# Nanobody design against a DUF1871 domain-containing protein

The target is a DUF1871 domain-containing protein from Bacillaceae.

Target sequence: MNPIAKTNLQLADILMGWDPFRIGAGQYDTEMADIIQAVHETDNLETLVRKIRAIFELSFEELLPREEIEPIASALLAVKENSSCDLPFQR

Starting nanobody, numbered sequentially along the chain: EVQLVESGGGLVQAGGSLRLSCAASGSIDKILSMRWYRQAPGKQRELVASITSGGTTNYVDSVKGRFTISRDNAENTLYLQMNSLKPEDTAVYYCWDFIVGERVGPYWGQGTQVTVSS

The two are predicted to dock like this:
Amino acid sequence: MNPIAKTNLQLADILMGWDPFRIGAGQYDTEMADIIQAVHETDNLETLVRKIRAIFELSFEELLPREEIEPIASALLAVKENSSCDLPFQR
Amino acid sequence: EVQLVESGGGLVQAGGSLRLSCAASGSIDKILSMRWYRQAPGKQRELVASITSGGTTNYVDSVKGRFTISRDNAENTLYLQMNSLKPEDTAVYYCWDFIVGERVGPYWGQGTQVTVSS
Repeated sequence: MNPIAKTNLQLADILMGWDPFRIGAGQYDTEMADIIQAVHETDNLETLVRKIRAIFELSFEELLPREEIEPIASALLAVKENSSCDLPFQR
Repeated sequence: EVQLVESGGGLVQAGGSLRLSCAASGSIDKILSMRWYRQAPGKQRELVASITSGGTTNYVDSVKGRFTISRDNAENTLYLQMNSLKPEDTAVYYCWDFIVGERVGPYWGQGTQVTVSS
């Protein structure tokens, strides 16, 4: 499997389990694509948190608390770091 | 490369039925959700129906009870059954697949014309 495709599938798996407005699976496809793009654009947690918040504010016109975003943003960055840099297996 | 091909459009009298198909081919890693959009002359493209990988469906109010979206996961094929067609359903219908792979995001078909005469 292409390494980039593997990373994106892992990011998508994390995002599919995240339903912050409780509106159901499949209601966040556009946001998911934008979030995955944002993950590839930055390694900085605070920057990613702001990007995700902005994506959701544009789509839903509601504030998503930073405390709900930080854990998912951290998990997404960890997936990217393990996949894109050929880092040693962490143990 | 992923390609989406619609078929099943055409000219039909009001009250009639059509079934649209959208077949996906190429290097497909995972299709998450699928949608039908339509664009009438002089109007913005609008969502008609959607279906998730888990089978959850949604429809725009103007087609509820008349249109049914379905998917065949084994063949990566999306369908739209359109019953009780009205002249206002006249539009180019586009399929839309959200695919996760090396590229993430939507792919669009070329569109198929549906014309409903009164």

All structures and effects on binding here are computed, not measured, and reflect how a structure prediction model scores the interface.

## Trial 1: F98L/V100A/G105R

All three swaps are in the nanobody's CDR3. Phe98 rests against target Asp29, Met32 and Ala33, Val100 against target Asn8, Leu9 and Ala12, and Gly105 grazes target Ala33. Predicted affinity falls sharply, so the starting design remains the incumbent. The variant cannot be placed reliably. Shrinking two hydrophobic side chains probably leaves the target's helices poorly covered, though the arginine may also contribute.

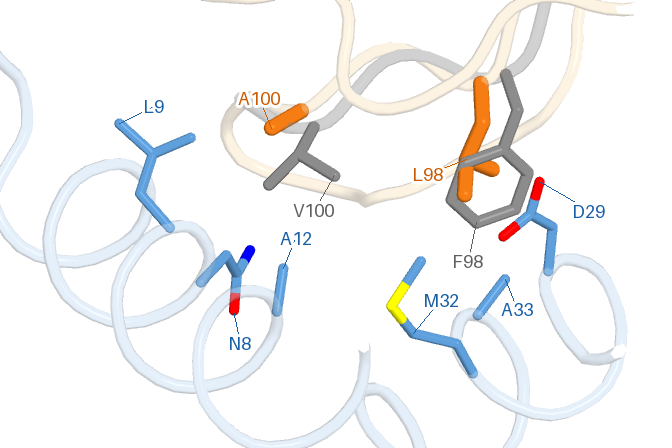
F98L and V100A near target Asn8, Leu9, Asp29 and Ala33, with old side chains gray, new ones orange and target residues blue. Here and below, any dashes link polar atoms that lie close in one sampled model; the text follows the consensus of the predictions, so the two can differ.

## Trial 2: D29F/S53H/G105Q

Nanobody Asp29 in CDR1 brushes target Ala5, Ser53 in CDR2 has no lasting contact, and Gly105 grazes target Ala33. The variant is far superior by the score and becomes the incumbent.

His53 now lies against target Met16, Phe29 skims target Leu9, and Gln105 makes no stable contact. Nanobody Lys30 trades target Leu9 for Met16, Ile28 picks up Leu9, and Leu32 reaches target Asp29. Better burial of the methionine may help, as may removing an acid near an acidic surface, but no swap is isolated.

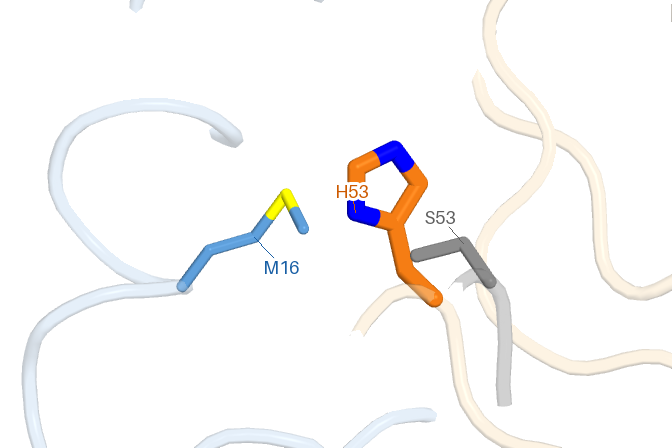
S53H beside target Met16.

## Trial 3: L32H/F98I/G101N

Nanobody Leu32 touches target Met16, Asp29 and Met32, and Phe98 touches target Asp29 and Ala33. Gly101 forms a backbone hydrogen bond with target Asn8. This combination comes out far behind in the prediction, with no dependable binding mode. Branched isoleucine may not replace a flat ring, and either of the other swaps could crowd the interface.

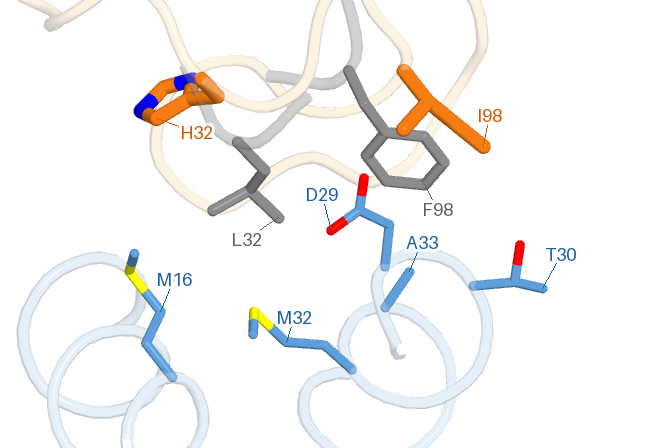
F98I and L32H overlaid on the incumbent's pose, near target Met16, Asp29, Met32 and Ala33.

## Trial 4: G101Y/V104H

In CDR3, Gly101 bonds through its backbone to target Asn8, while Val104 sits against target Ala33 and Ile36. Predicted affinity falls steeply, and the model finds no convincing complex. Tyrosine may hinder the backbone's close approach, and histidine brings a larger, polar ring to a nonpolar patch.

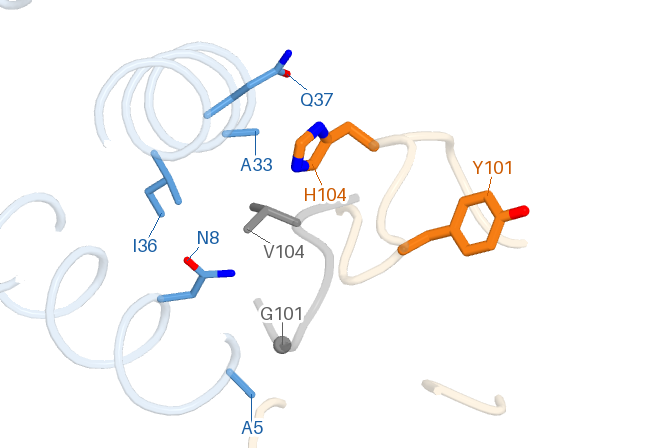
V104H and G101Y overlaid on the incumbent's pose, near target Asn8, Ala33 and Ile36.

## Trial 5: K30L/F98W/G101P

Nanobody Lys30 forms a salt bridge with target Asp13 and leans on target Met16. Phe98 covers target Asp29 and Ala33, and Gly101 bonds to target Asn8. By the score, the variant is far inferior, and its placement is uncertain. Any of the swaps could be responsible: leucine has no charge, tryptophan needs more room, and proline restricts the backbone and lacks an amide hydrogen.

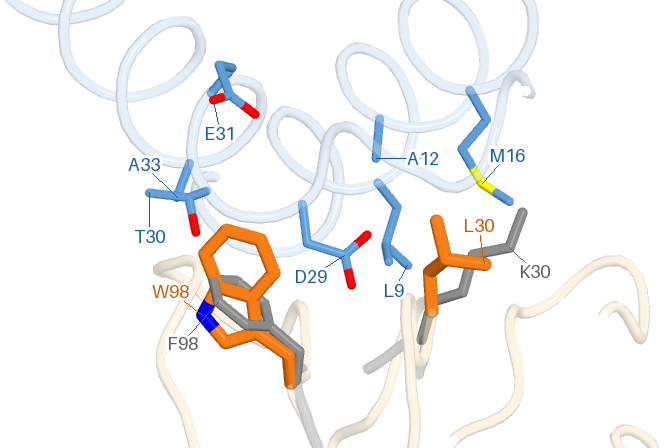
F98W and K30L overlaid on the incumbent's pose, near target Met16, Asp29 and Ala33.

## Trial 6: H53S/G54D/F98L

Nanobody His53 contacts target Met16, Gly54 has no regular partner, and Phe98 lies over target Asp29 and Ala33. The prediction puts this variant far behind.

Ser53 hydrogen-bonds to target Asp29, and Asp54 touches target Gly26 and bonds to Gln27. Leu98 keeps the phenylalanine's partners, and nanobody Ser33 adds packing against target Asp29. The new polar contacts apparently do not compensate for losing the two rings.

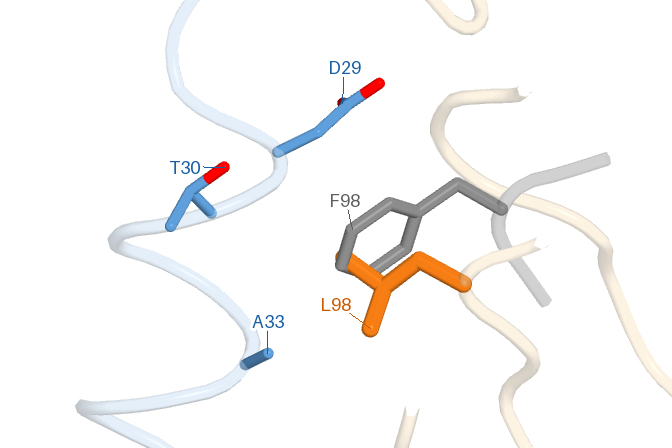
F98L beside target Asp29, Thr30 and Ala33.

## Trial 7: K30D/G101L

These swaps replace nanobody Lys30, which pairs with target Asp13 and touches Met16, and Gly101, whose backbone bonds to target Asn8. Predicted affinity falls heavily, and no reliable pose emerges. The new aspartate would likely repel target Asp13, while leucine adds bulk where the loop may need glycine's small size.

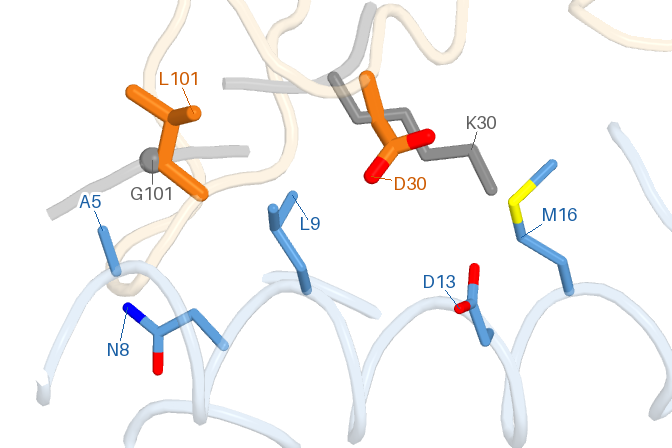
K30D and G101L overlaid on the incumbent's pose, near target Asn8, Asp13 and Met16.

## Trial 8: I28V/F29S/K30N

In CDR1, Ile28 touches target Met1, Ala5 and Leu9, Phe29 skims Leu9, and Lys30 engages target Asp13 and Met16. The result is far inferior by the score.

The nanobody shifts position. Val28 and Ser29 have no lasting contacts, and Asn30 rests on target Leu9. Nanobody Arg35 gains a salt bridge to target Asp29, while Ser33 loses its backbone bond to that residue. Losing the lysine's charge pair plausibly loosens CDR1.

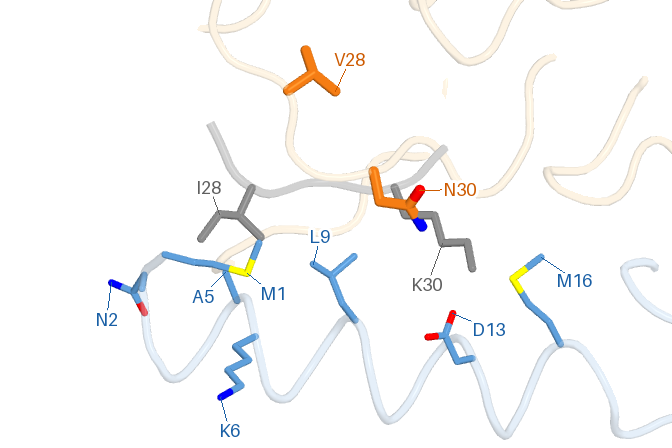
K30N and I28V near target Met1, Leu9, Asp13 and Met16.

## Trial 9: S33R/T52N/H53F

Nanobody Ser33 hydrogen-bonds to target Asp29, Thr52 lies against target Gly26, and His53 against target Met16. The variant comes out behind in the prediction.

Arg33 forms a salt bridge with target Asp29 and bonds to the backbone of target Gly26. Phe53 keeps Met16, but Asn52 loses its contact. Nanobody Ile28, Lys30 and Leu32 also lose their packing against target Leu9, Met16 and Asp29, respectively. The added salt bridge seems not to repay that looser fit.

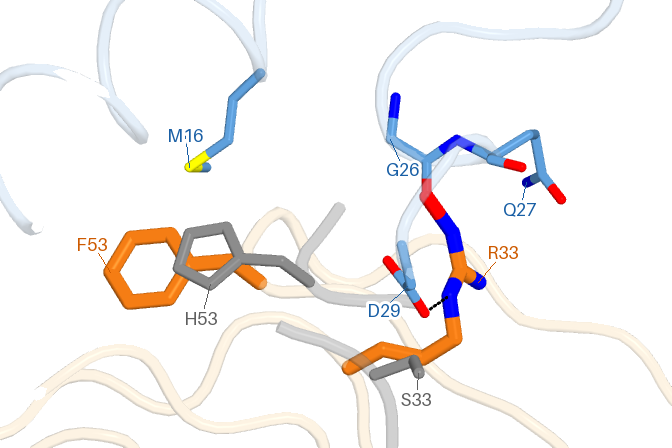
S33R and H53F near target Met16, Gly26 and Asp29.

## Trial 10: L32S/T52V/G54D

Nanobody Leu32 touches target Met16, Asp29 and Met32, Thr52 meets target Gly26, and Gly54 has no regular partner. Predicted affinity rises, making this the incumbent.

Ser32 hydrogen-bonds to target Asp29, Val52 keeps Gly26, and Asp54 brushes target Ala25 and Gly26. Nanobody His53 gains a bond to the backbone of target Met16, although Ser33 loses its backbone bond to target Asp29. A small hydroxyl may suit the carboxylate better than leucine does. Since G54D also appears in trial 6, it is evidently not enough to offset the other swaps there.

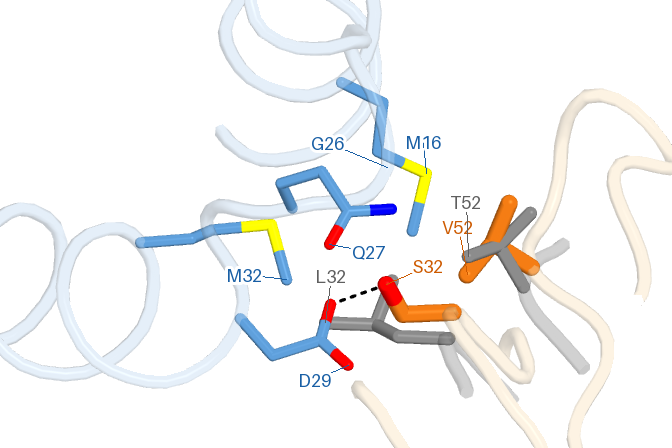
L32S and T52V near target Met16, Gly26, Asp29 and Met32.

## Trial 11: I28G/D54Y/F98L

Here nanobody Ile28 contacts target Met1, Asp54 brushes target Ala25 and Gly26, and Phe98 touches target Asp29 and Met32. The variant is far inferior by the score and has no trustworthy pose. Hydrophobic surface is removed from both CDR1 and CDR3, which may matter more than anything tyrosine offers at the edge.

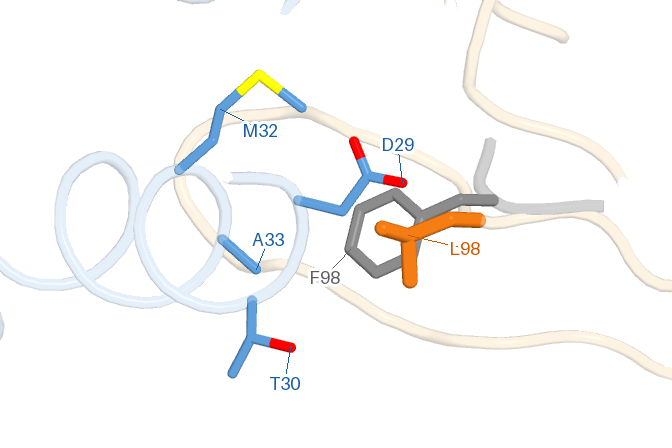
F98L overlaid on the incumbent's pose, near target Asp29, Met32 and Ala33.

## Trial 12: I28V/V52T

Nanobody Ile28 rests on target Met1, and Val52 on target Gly26. This pair comes out ahead in the prediction and is carried forward as the incumbent.

Val28 touches both target Met1 and Leu9, the restored Thr52 keeps Gly26, and nanobody Val100 gains target Met32. Snugger hydrophobic packing may explain the gain, though either swap could produce it. I28V also features in trial 8, which suggests that the accompanying swaps cause the loss there.

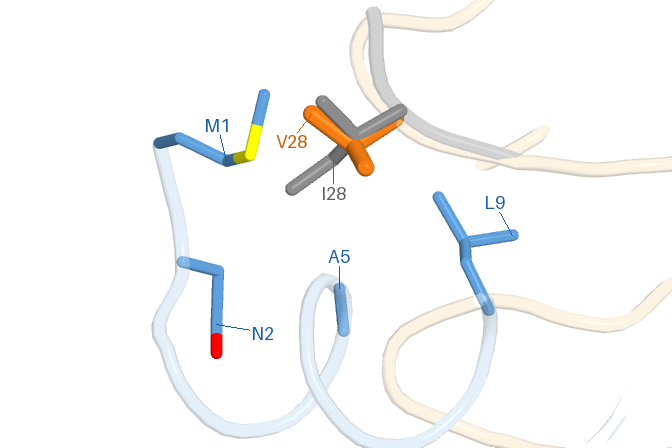
I28V near target Met1, Ala5 and Leu9.

## Trial 13: T52L/V100F

Nanobody Thr52 sits against target Gly26, and Val100 is nestled among target Asn8, Leu9, Ala12 and Met32. There is a large fall in predicted affinity, with no credible docking. Both swaps add bulk, and the space between the target's helices may be too shallow for phenylalanine.

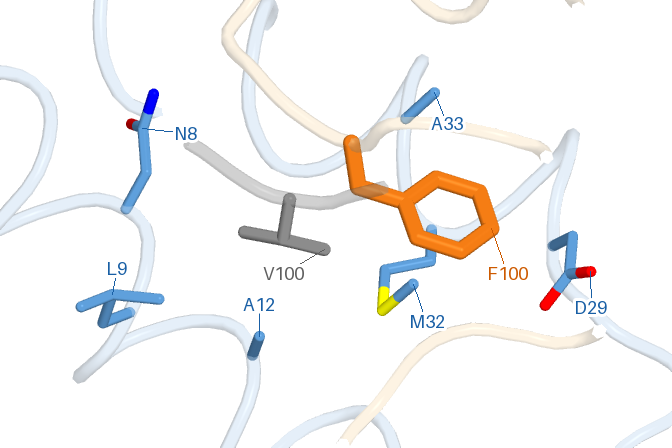
V100F overlaid on the incumbent's pose, near target Asn8, Leu9, Ala12 and Met32.

## Trial 14: F29P/F98M

Nanobody Phe29 lightly contacts target Leu9, while Phe98 covers target Asp29 and Ala33. The variant lands far behind in the prediction and cannot be positioned with confidence. Proline could distort CDR1, and flexible methionine may not reproduce the ring's broad, rigid face.

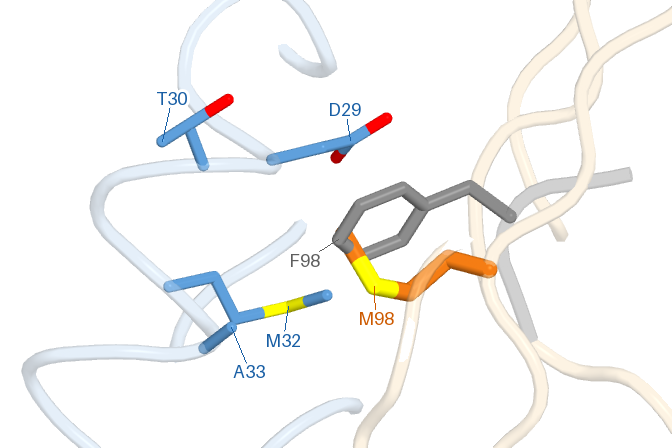
F98M near target Asp29, Met32 and Ala33.

## Trial 15: K30R/I31L/D54E

Nanobody Lys30 engages target Asp13 and Met16, Ile31 grazes Met16, and Asp54 skims target Gly24, Ala25 and Gly26. The score rates this variant far inferior, and its pose is unreliable. Every swap is conservative, and the contacts do not explain the loss. Positive charge at nanobody position 30 may not suffice without the right shape.

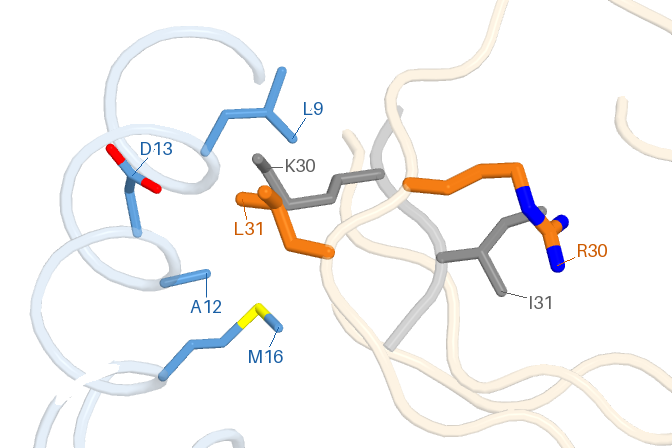
K30R and I31L near target Asp13 and Met16.

## Trial 16: V28F/K30Y/E102S

Nanobody Val28 touches target Met1 and Leu9, and Lys30 engages target Asp13 and Met16. Glu102 hydrogen-bonds to target Asn2 and, through its backbone, to Asn8. Predicted affinity falls a long way.

The pose moves, leaving Phe28 without a stable partner, Tyr30 with only Met16, and Ser102 with only its backbone bond. Nanobody His53 loses its bond to target Met16 and its packing against Ala25, and Val100 loses target Met32. Removing polar anchors from two loops probably unsettles the whole fit.

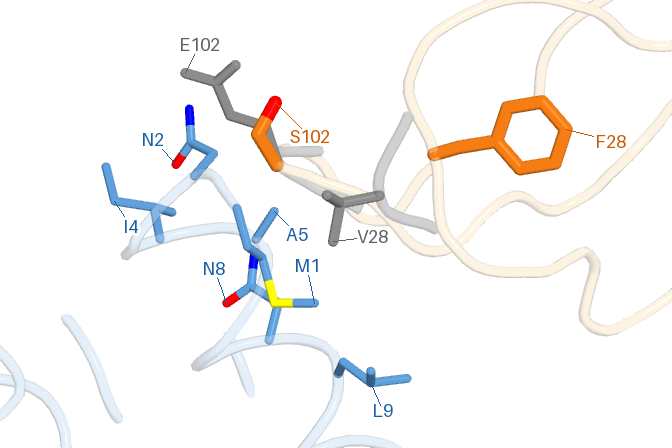
E102S and V28F near target Met1, Asn2, Asn8 and Leu9.

## Trial 17: V28I/K30V/T52N

Nanobody Val28 contacts target Met1 and Leu9, Lys30 contacts target Asp13 and Met16, and Thr52 contacts target Gly26. This set comes out far behind in the prediction, without a settled binding mode. Earlier incumbents carry Ile28, so suspicion falls on the lost charge and on Asn52, which gives up target Gly26 in trial 9.

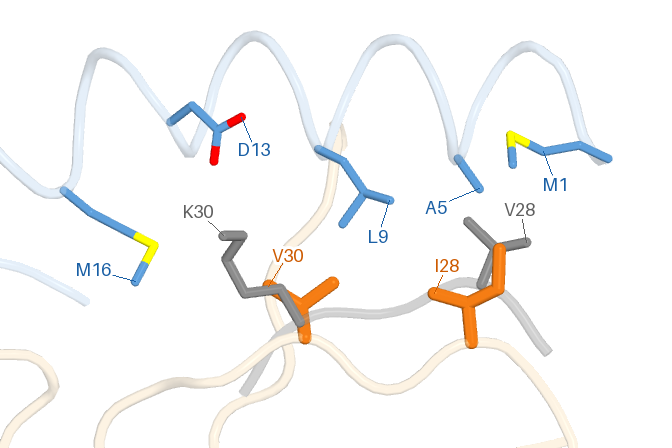
K30V and V28I overlaid on the incumbent's pose, near target Met1, Leu9, Asp13 and Met16.

## Trial 18: S33N/V104Y

Nanobody Ser33 hydrogen-bonds to target Asp29, and Val104 lies against target Ala33 and Ile36. The variant proves far inferior by the score, and the model cannot place it reliably. As with histidine in trial 4, a ring may be too large for nanobody position 104. Asparagine could also disturb the serine's hydrogen-bond geometry.

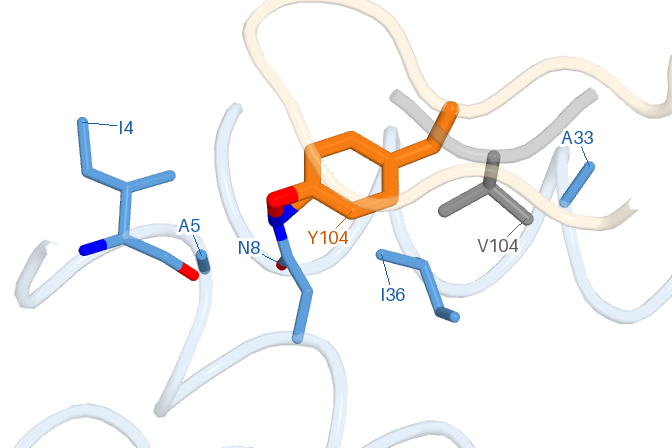
V104Y near target Ile4, Asn8, Ala33 and Ile36.

## Trial 19: S32F/T52N/F98L

Nanobody Ser32 bonds to target Asp29, Thr52 meets target Gly26, and Phe98 covers target Asp29 and Ala33. Predicted affinity falls sharply, with no convincing complex. Phenylalanine cannot make the serine's side-chain hydrogen bond, and the other two swaps have appeared only in variants that score lower, so the cause may be shared.

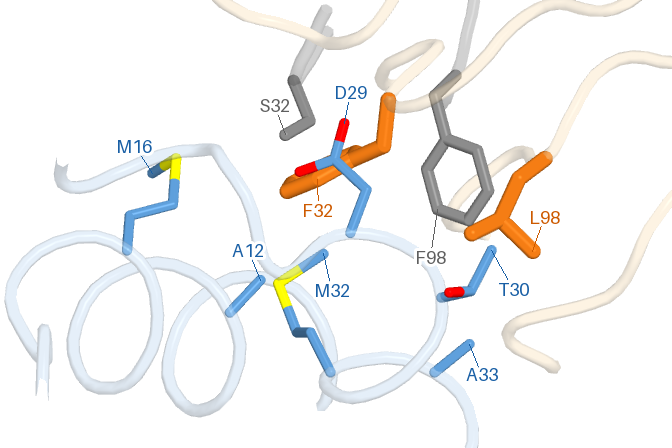
S32F and F98L near target Met16, Asp29, Met32 and Ala33.

## Final design and what the target favors

The best design is the incumbent from trial 12, which carries I28V/D29F/L32S/S53H/G54D/G105Q relative to the start. It is far superior to the starting nanobody by the score, and its interface is predicted with confidence.

Final sequence: EVQLVESGGGLVQAGGSLRLSCAASGSVFKISSMRWYRQAPGKQRELVASITHDGTTNYVDSVKGRFTISRDNAENTLYLQMNSLKPEDTAVYYCWDFIVGERVQPYWGQGTQVTVSS

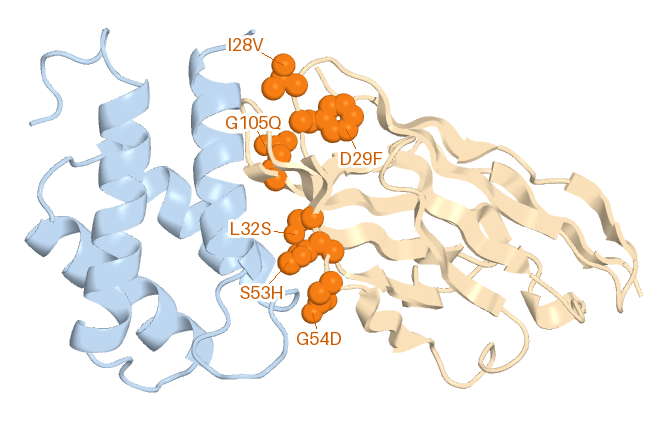
The final complex, with the target pale blue, the nanobody pale orange and side chains that differ from the start as orange spheres.

Because swaps always come in groups, preferences at individual positions are inferences. In CDR3, the predictions favor keeping the starting residues that meet the target's helices. Phe98 covers target Asp29 and Ala33, Val100 fits among target Asn8, Leu9, Ala12 and Met32, and Val104 meets target Ala33 and Ile36. The backbones of nanobody Gly101 and Glu102 bond to target Asn8, and the glutamate also reaches target Asn2.

In CDR1, they favor lysine at position 30 for target Asp13, serines at 32 and 33 for target Asp29, and a modest aliphatic residue at 28 for target Met1 and Leu9. In CDR2, they favor threonine or valine at 52 against target Gly26, and histidine at 53, which combines packing with hydrogen bonds to the backbone of target Met16 and Ala25.

The predictions argue against replacing nanobody Lys30, Phe98 or Gly101, since every variant that does so falls far behind. They also disfavor rings at nanobody positions 32, 100 and 104, and new polar contacts that come at the expense of existing packing.